How can an antibody grip a mostly helical surface where nonpolar side chains lie interspersed with charged ones? It has to cover the first kind without burying the second unpartnered. The target here is a DUF3310 domain-containing protein from Jeotgalibaca porci, and the binder is an antibody Fv. All structures and outcomes are computed, and none has been measured.

Target sequence: MALVENDMINQPLHYVGEQGLEVEVVLQNFIPRYEDPYVGHRIASAIEYLLRSPLKNGQQDIEKARKNLDQALVYMEAIE

Starting design: VH: QVQLVQSGAEMKKPGSSVKVSCKASGGTSYYDIVDWVRQAPGQGLEWMGGINLTLGTTKYAEKFQGRLTITADRATNTAYMELSSLRFEDTAIYYCARLIMKFGPDNFTTYWGQGTLVTVSS VL: DIVMTQSPLSLPVTPGEPASISCRSNQSSKNKNVTIPVNWYLQRPGQSPQVLIYFTSDRAPGVPDRFSGSGSGTDFTLKISRVEAEDVGVYYCMQRLGLRITFGPGTKVDIK

Co-folded model of the target and the binder:
């Protein structure tokens, strides 16, 4: 079974780890476990911001991740 | 680039069924949710039901429970709705709306099909 | 089920003037401090709906900054700072909770 989505050509450097693991591959493997798409969107965005932070926007990306986590919790509480 | 193409207009008699297709082209998505929304002449938008293609789950508005079936064929990236026991008041334009989430901060959006007119008359 | 209302249902406008549309949800959350977001759609005459605003206040790509959304709790507002002729159409608010969607009845914006 293929573990990696093959329709992407390139990823920005800030989404590729030192051993070539791509953030997109990680997200495709785990994010669908969130049934609600608004929750899934917010969690995925938070992870993207956290993982890109050292090579892109630093603290600003941490703050964006935090905002996304807060919103994910809002949606989760509304569903539960 | 995601395009949504719906099947063509239908003329139906009361008591019959109609099946409308909604085919997407484009890449894969973390989430691919198709909602069916109809609009009777001069009226607003009415949600009928939806399917999460990633998880295979469906949900129907109570009004349509029992006569609406939503399915999908993942090999052709096509969603379907079938509405049975048609009545005159089912005359409407039927839209599919597809919620797509891909990797990246700008890749969460909804696309709408062009609409399919279904006319129910004797 | 969620019930959404909009006010006004018909809104005649003069180009260049501001416009404001209200949307109200009867959505009741277990946590009363929680706001379930609203999306806004525009359906121009003869066209499919298009998204203007996600998540109460986030403009969709390509949407002019004269459109803004706000709200909390059960009350939401779409504002157009200066109406243009191309803004004619029916505006719908919408809430999604899980797979379930509810649309408001629509506000028809038309040139006087």
């Amino acid at each position: 079974m293929a573990l990696v989505e093959n329709d992407m050509i390139n990823q920005p450097l800030h989404y590729v780890g030192e051993q070539g693991l791509e953030v997109e591959v990680v997200l495709q493997n785990f994010i669908p476990r969130y049934e609600d798409p608004y929750v899934g969107h917010r969690i995925a965005s938070a992870i993207e911001y956290l993982l890109r932070s050292p090579l892109k926007n630093g603290q600003q990306d941490i703050e964006k991740a935090r905002k996304n986590l807060d919103q994910a919790l809002v949606y989760m509480e509304a569903i539960e | 680039q995601v395009q949504l193409v719906q099947s063509g207009a239908e003329m139906k008699k009361p008591g019959s069924s109609v099946k409308v297709s909604c085919k997407a082209s484009g890449g894969t998505s973390y989430y691919d949710i198709v909602d069916w929304v109809r609009q009777a002449p001069g009226q607003g938008l009415e949600w009928m039901g939806g399917i999460n293609l990633t998880l295979g789950t469906t949900k129907y508005a109570e009004k349509f429970q029992g006569r609406l079936t939503i399915t999908a064929d993942r090999a052709t990236n096509t969603a379907y709705m079938e509405l049975s026991s048609l009545r005159f008041e089912d005359t409407a334009i039927y839209y599919c709306a597809r919620l797509i989430m891909k990797f990246g901060p700008d890749n969460f959006t909804t696309y709408w099909g062009q609409g399919t007119l279904v006319t129910v008359s004797s | 089920d969620i019930v959404m209302t909009q006010s006004p249902l018909s809104l005649p406008v003069t180009p260049g003037e501001p416009a404001s549309i209200s949307c109200r949800s009867n959505q009741s959350s277990k946590n009363k401090n929680v706001t379930i977001p609203v999306n806004w759609y525009l359906q121009r005459p003869g066209q499919s709906p298009q998204v203007l605003i996600y998540f109460t206040s986030d403009r969709a790509p390509g949407v002019p900054d004269r459109f803004s959304g706000s709200g909390s709790g059960t009350d939401f507002t779409l504002k157009i700072s200066r109406v243009e002729a191309e803004d004619v159409g029916v505006y719908y608010c919408m809430q999604r909770l899980g797979l379930r969607i509810t649309f408001g009845p629509g506000t028809k914006v038309d040139i006087k």

Binder residues are marked HC (heavy chain) or LC (light chain) and numbered sequentially along each chain; unmarked residues are the target's. Each trial mutates the parent, the best design so far.

## Trial 1: LC 97 and 98

What happens with LC L97Q and G98N in CDR-L3? The design ranks about the same, and the parent stays. LC Gln97 trades nonpolar contact with Ala78 and Ile79 for a hydrogen bond to Ala78's backbone. LC Asn98 meets Ile79 but loses glycine's backbone bond to Asp36. The exchanges may cancel.

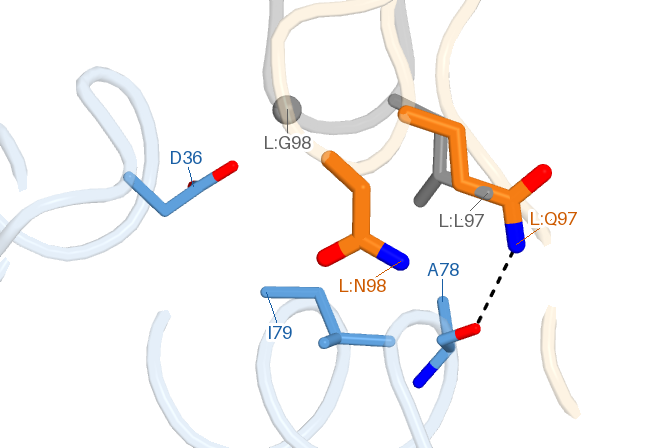
LC L97Q and G98N near Asp36, Ala78 and Ile79, with old side chains gray, new ones orange and target residues blue. Throughout, dashed lines are the polar contacts of just the one model drawn; the text counts only contacts that most of the models share.

## Trial 2: HC 99, LC 35

How do HC L99E and LC T35S fare? They rank better and enter the parent. In CDR-H3, HC Leu99 rests against Pro37, whereas glutamate lies against Tyr38 and hydrogen-bonds to it, a natural pairing of carboxylate and hydroxyl. LC 35 stays peripheral, so glutamate is the likelier cause, though it is not tested alone.

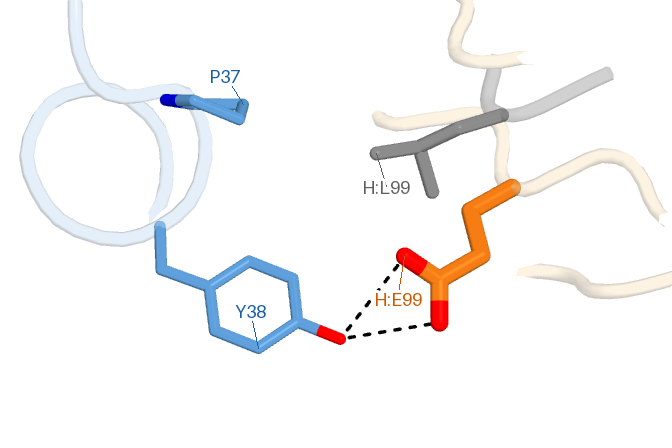
HC L99E beside Pro37 and Tyr38.

## Trial 3: HC 31 and 52

What about HC Y31R with N52D? The calculation favors the pair, and both carry forward. In CDR-H1, arginine gives up some of tyrosine's packing but keeps Pro37, bonding to the backbone of Tyr34 and Glu35 rather than Ile31 and Tyr34. Its positive charge plausibly suits this acidic loop. HC Asp52 only grazes the target.

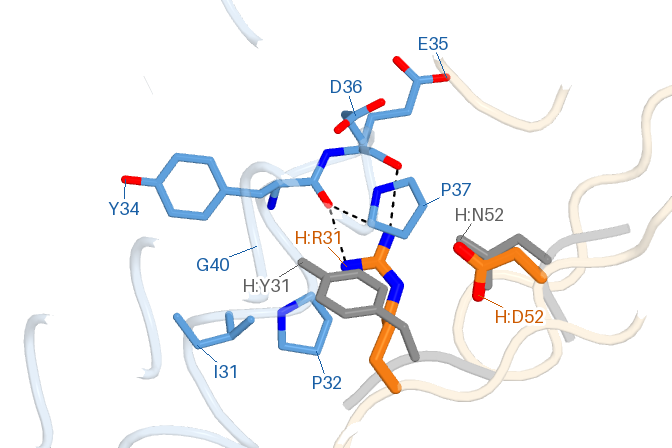
HC Y31R and N52D near Tyr34, Glu35 and Pro37.

## Trial 4: LC 31 and 97

Where do LC N31T and L97R lead? To a worse ranking, so both are dropped. Threonine loses the CDR-L1 hydrogen bond to Glu77, and arginine finds no stable partner where leucine covers Ala78 and Ile79. Either loss could be responsible.

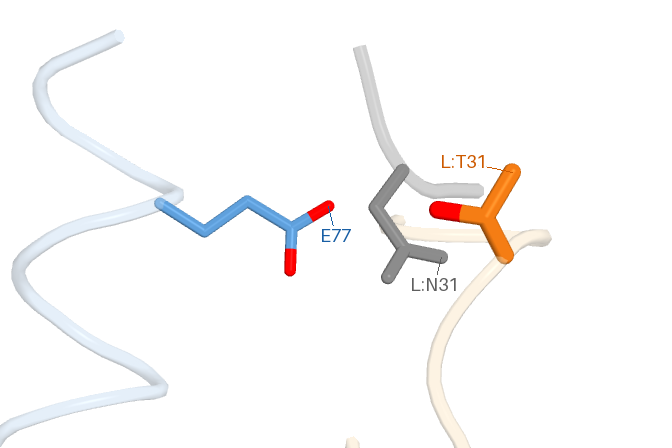
LC N31T near Glu77, with the old binder overlaid on the new pose.

## Trial 5: HC 33, LC 97

What comes of two smaller residues, HC I33V and LC L97G? Predicted binding weakens, and the parent stands. Valine still reaches Pro37, but glycine has no side chain to cover Ala78 and Ile79, which may be the greater cost.

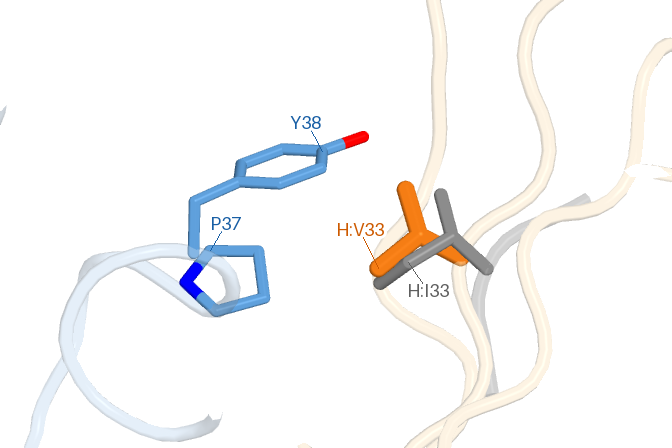
HC I33V beside Pro37 and Tyr38.

## Trial 6: HC 107, LC 31

How does the design take HC N107T and LC N31H? It ranks worse, and neither is kept. Histidine preserves the bond to Glu77, and HC 107 skims His41 either way. These contacts leave the decline unexplained, though LC Val34 and LC Leu97 slip off Glu77 and Ala78, respectively.

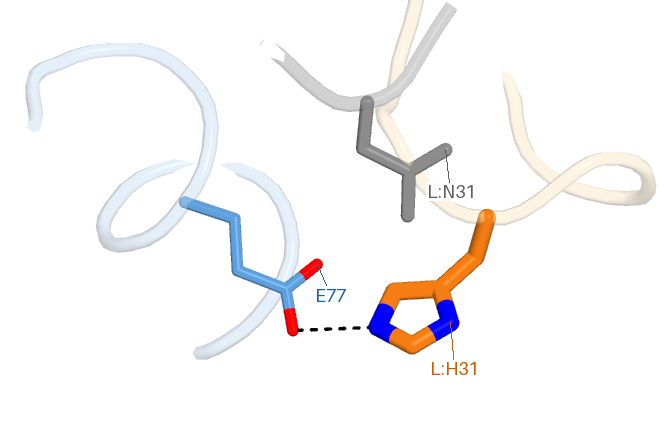
LC N31H near Glu77, with the old binder overlaid on the new pose.

## Trial 7: HC 105, LC 55

What do HC P105E and LC F55Q do? The calculation disfavors them, leaving the parent in place. Glutamate abandons proline's contacts with Ser45, Glu48 and Tyr49. In CDR-L2, glutamine bonds to Arg42 but gives up phenylalanine's packing against Tyr38, His41 and Arg42. The new bond apparently cannot repay the lost surface.

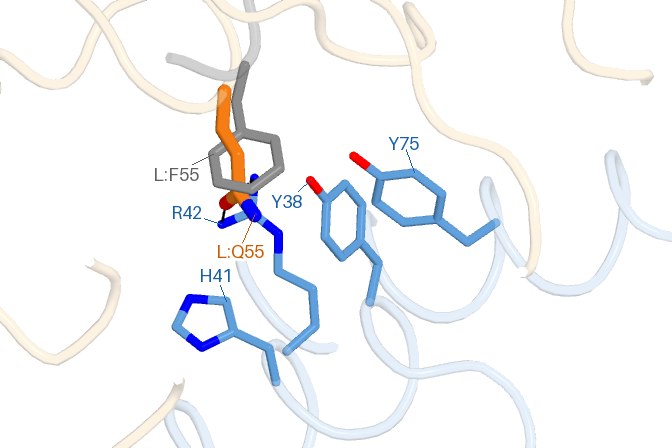
LC F55Q among Tyr38, His41, Arg42 and Tyr75.

## Trial 8: HC 99, LC 31

What if two aromatics come in, HC E99Y and LC N31F? The result is predicted to bind more weakly and is set aside. Tyrosine touches Tyr38 without glutamate's hydrogen bond. Phenylalanine spreads over Leu73, Val74 and Glu77 but cannot bond as asparagine does. Polar pairing may matter more here than bulk.

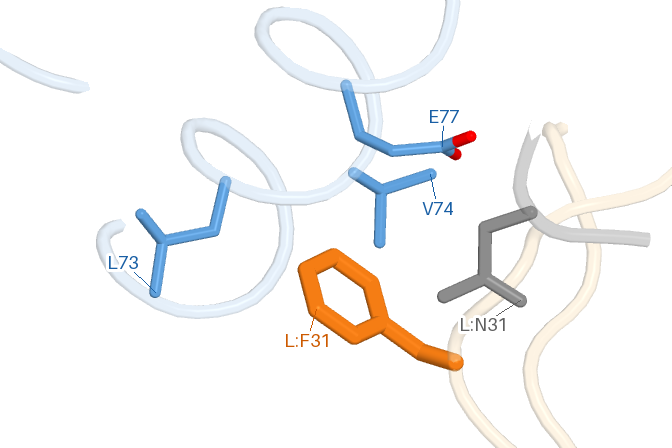
LC N31F near Leu73, Val74 and Glu77, with the old binder overlaid on the new pose.

## Trial 9: LC 39 and 99

What is the effect of LC N39A and L99V? The design ranks worse, so the parent remains. The original residues only brush Tyr38 and Pro37, respectively, and their shorter replacements lose touch. Such faint contacts explain little.

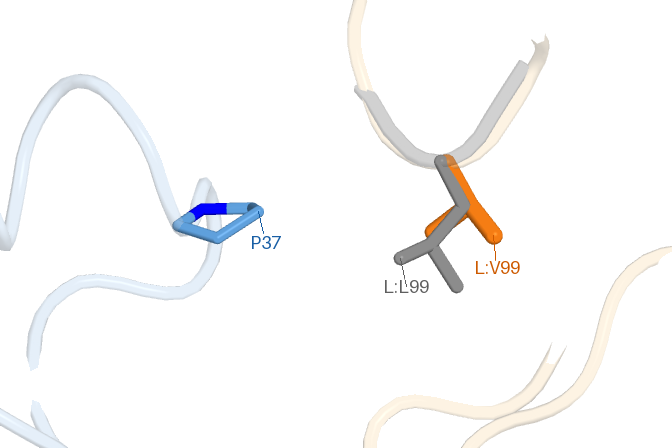
LC L99V near Pro37.

## Trial 10: HC 106, LC 29

How do HC D106Y and LC S29V compare with the parent? They rank level with it and are not adopted. Tyrosine meets Met8, surrendering aspartate's salt bridge to Arg42 and bonds to Ser45, Tyr49 and Asn68. Valine settles against Ala78. That polar network is either dispensable or offset by the new contacts.

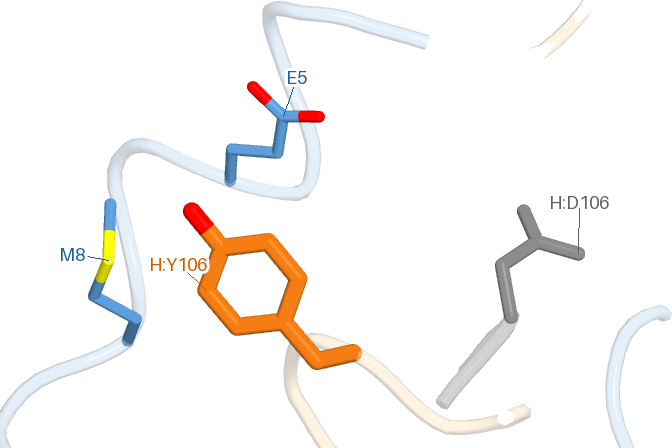
HC D106Y near Glu5 and Met8, with the old binder overlaid on the new pose.

## Trial 11: LC 34 and 55

What follows from two acids, LC V34D and F55E? The design ranks far worse and is discarded. Glutamate gains a salt bridge to Arg42 and a bond to Tyr75, yet the ring's packing disappears, as in trial 7. Aspartate keeps Val74 but leaves Glu77, perhaps repelled. Shedding water from these charges may also be costly.

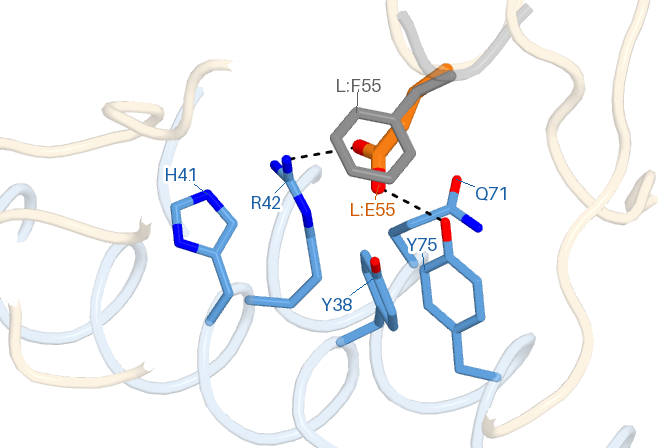
LC F55E among Tyr38, His41, Arg42 and Tyr75.

## Trial 12: HC 30, LC 29

What does HC Y30H do alongside LC S29V? The ranking hardly moves, and the parent is retained. Histidine keeps tyrosine's contact with Ala44 and exchanges Ile31 for Leu27, suggesting that either ring can serve. Valine again meets Ala78 without evident benefit.

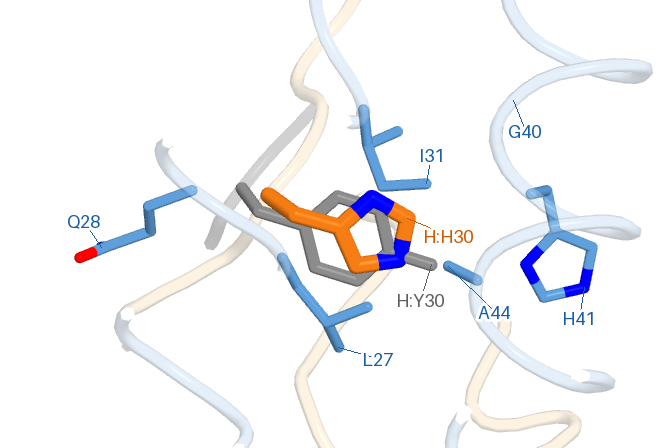
HC Y30H near Leu27, Ile31 and Ala44.

## Trial 13: HC 103 and 108

What happens when CDR-H3 takes HC F103L and F108L? Binding is predicted to tighten, and this becomes the parent. HC Leu103 releases Gln11 and Tyr15, keeps Val23, Glu24, Leu27 and Glu48, and adds a backbone bond to Glu24. HC Leu108 retains Tyr38 and His41. Smaller hydrophobes may seat the loops better, since CDR-H1 gains contacts, although HC Pro105 loses its own.

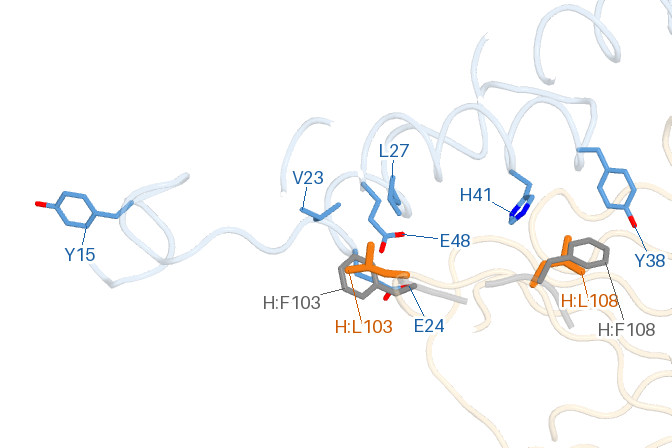
HC F103L and F108L with Val23, Glu24, Leu27, Tyr38, His41 and Glu48.

## Trial 14: HC 103, LC 37

What about HC L103V with LC P37G? The ranking is essentially unchanged, so neither carries forward. Valine keeps leucine's contacts and adds Tyr15, while glycine replaces proline's packing against Tyr75 with a backbone bond. Both substitutes seem to do comparable work.

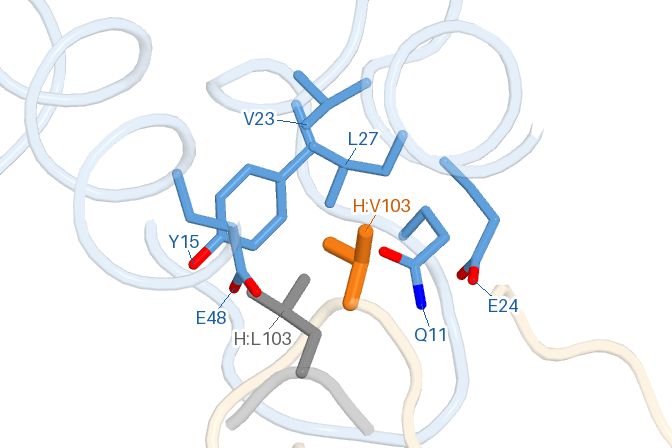
HC L103V near Tyr15, Val23, Glu24, Leu27 and Glu48.

## Trial 15: HC 55, LC 34

How do HC L55G and LC V34A turn out? They are disfavored by the calculation and dropped. Glycine removes CDR-H2's contact with Glu35 and part of its cover of Pro32, while alanine touches Val74 instead of Glu77 and Ala78. Lost packing is a plausible cause.

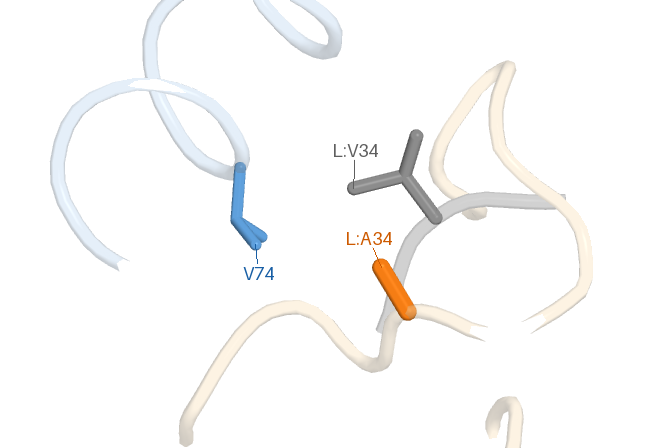
LC V34A near Val74, with the old binder overlaid on the new pose.

## Trial 16: HC 31, LC 35

What do HC R31H and LC S35M bring? A far worse ranking, so the parent holds. Histidine keeps Tyr34 and Pro37 but loses the bond to Glu35's backbone and most of arginine's charge. Methionine, like serine, scarcely reaches Val74. Backbone bonds to Glu24 and Gln28 also vanish, so the disturbance may be wider.

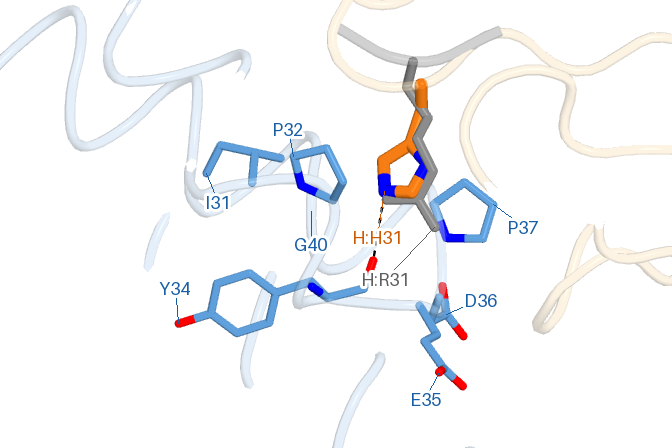
HC R31H near Tyr34, Glu35 and Pro37.

## The design and its site

The best design comes from trial 13 and ranks far better than the start, with a confidently predicted interface. It carries HC Y31R, N52D, L99E, F103L and F108L, plus LC T35S.

Final design: VH: QVQLVQSGAEMKKPGSSVKVSCKASGGTSYRDIVDWVRQAPGQGLEWMGGIDLTLGTTKYAEKFQGRLTITADRATNTAYMELSSLRFEDTAIYYCAREIMKLGPDNLTTYWGQGTLVTVSS VL: DIVMTQSPLSLPVTPGEPASISCRSNQSSKNKNVSIPVNWYLQRPGQSPQVLIYFTSDRAPGVPDRFSGSGSGTDFTLKISRVEAEDVGVYYCMQRLGLRITFGPGTKVDIK

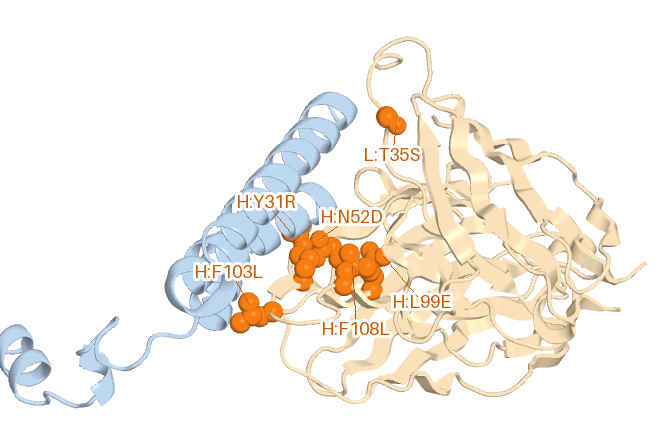
The final complex, with the target pale blue, the binder pale orange and side chains that differ from the start as orange spheres.

What does this target want? Mutations come in pairs, so individual preferences are inferred. The predictions favor arginine at HC 31 for the backbone of Tyr34 and Glu35, and glutamate at HC 99 for Tyr38. Around these, they favor nonpolar cover: leucine or valine at HC 103 against Val23 and Leu27, leucine at HC 108 and phenylalanine at LC 55 against Tyr38 and His41, and leucine at HC 55 against Pro32. Near Glu77, Ala78 and Ile79, they favor keeping LC Asn31, LC Val34 and LC Leu97, although glutamine appears tolerable at LC 97.

They disfavor trading the LC 55 ring for a polar group, even one that forms a salt bridge, as well as placing charge at LC 34 or LC 97 and cutting packed leucines back to glycine.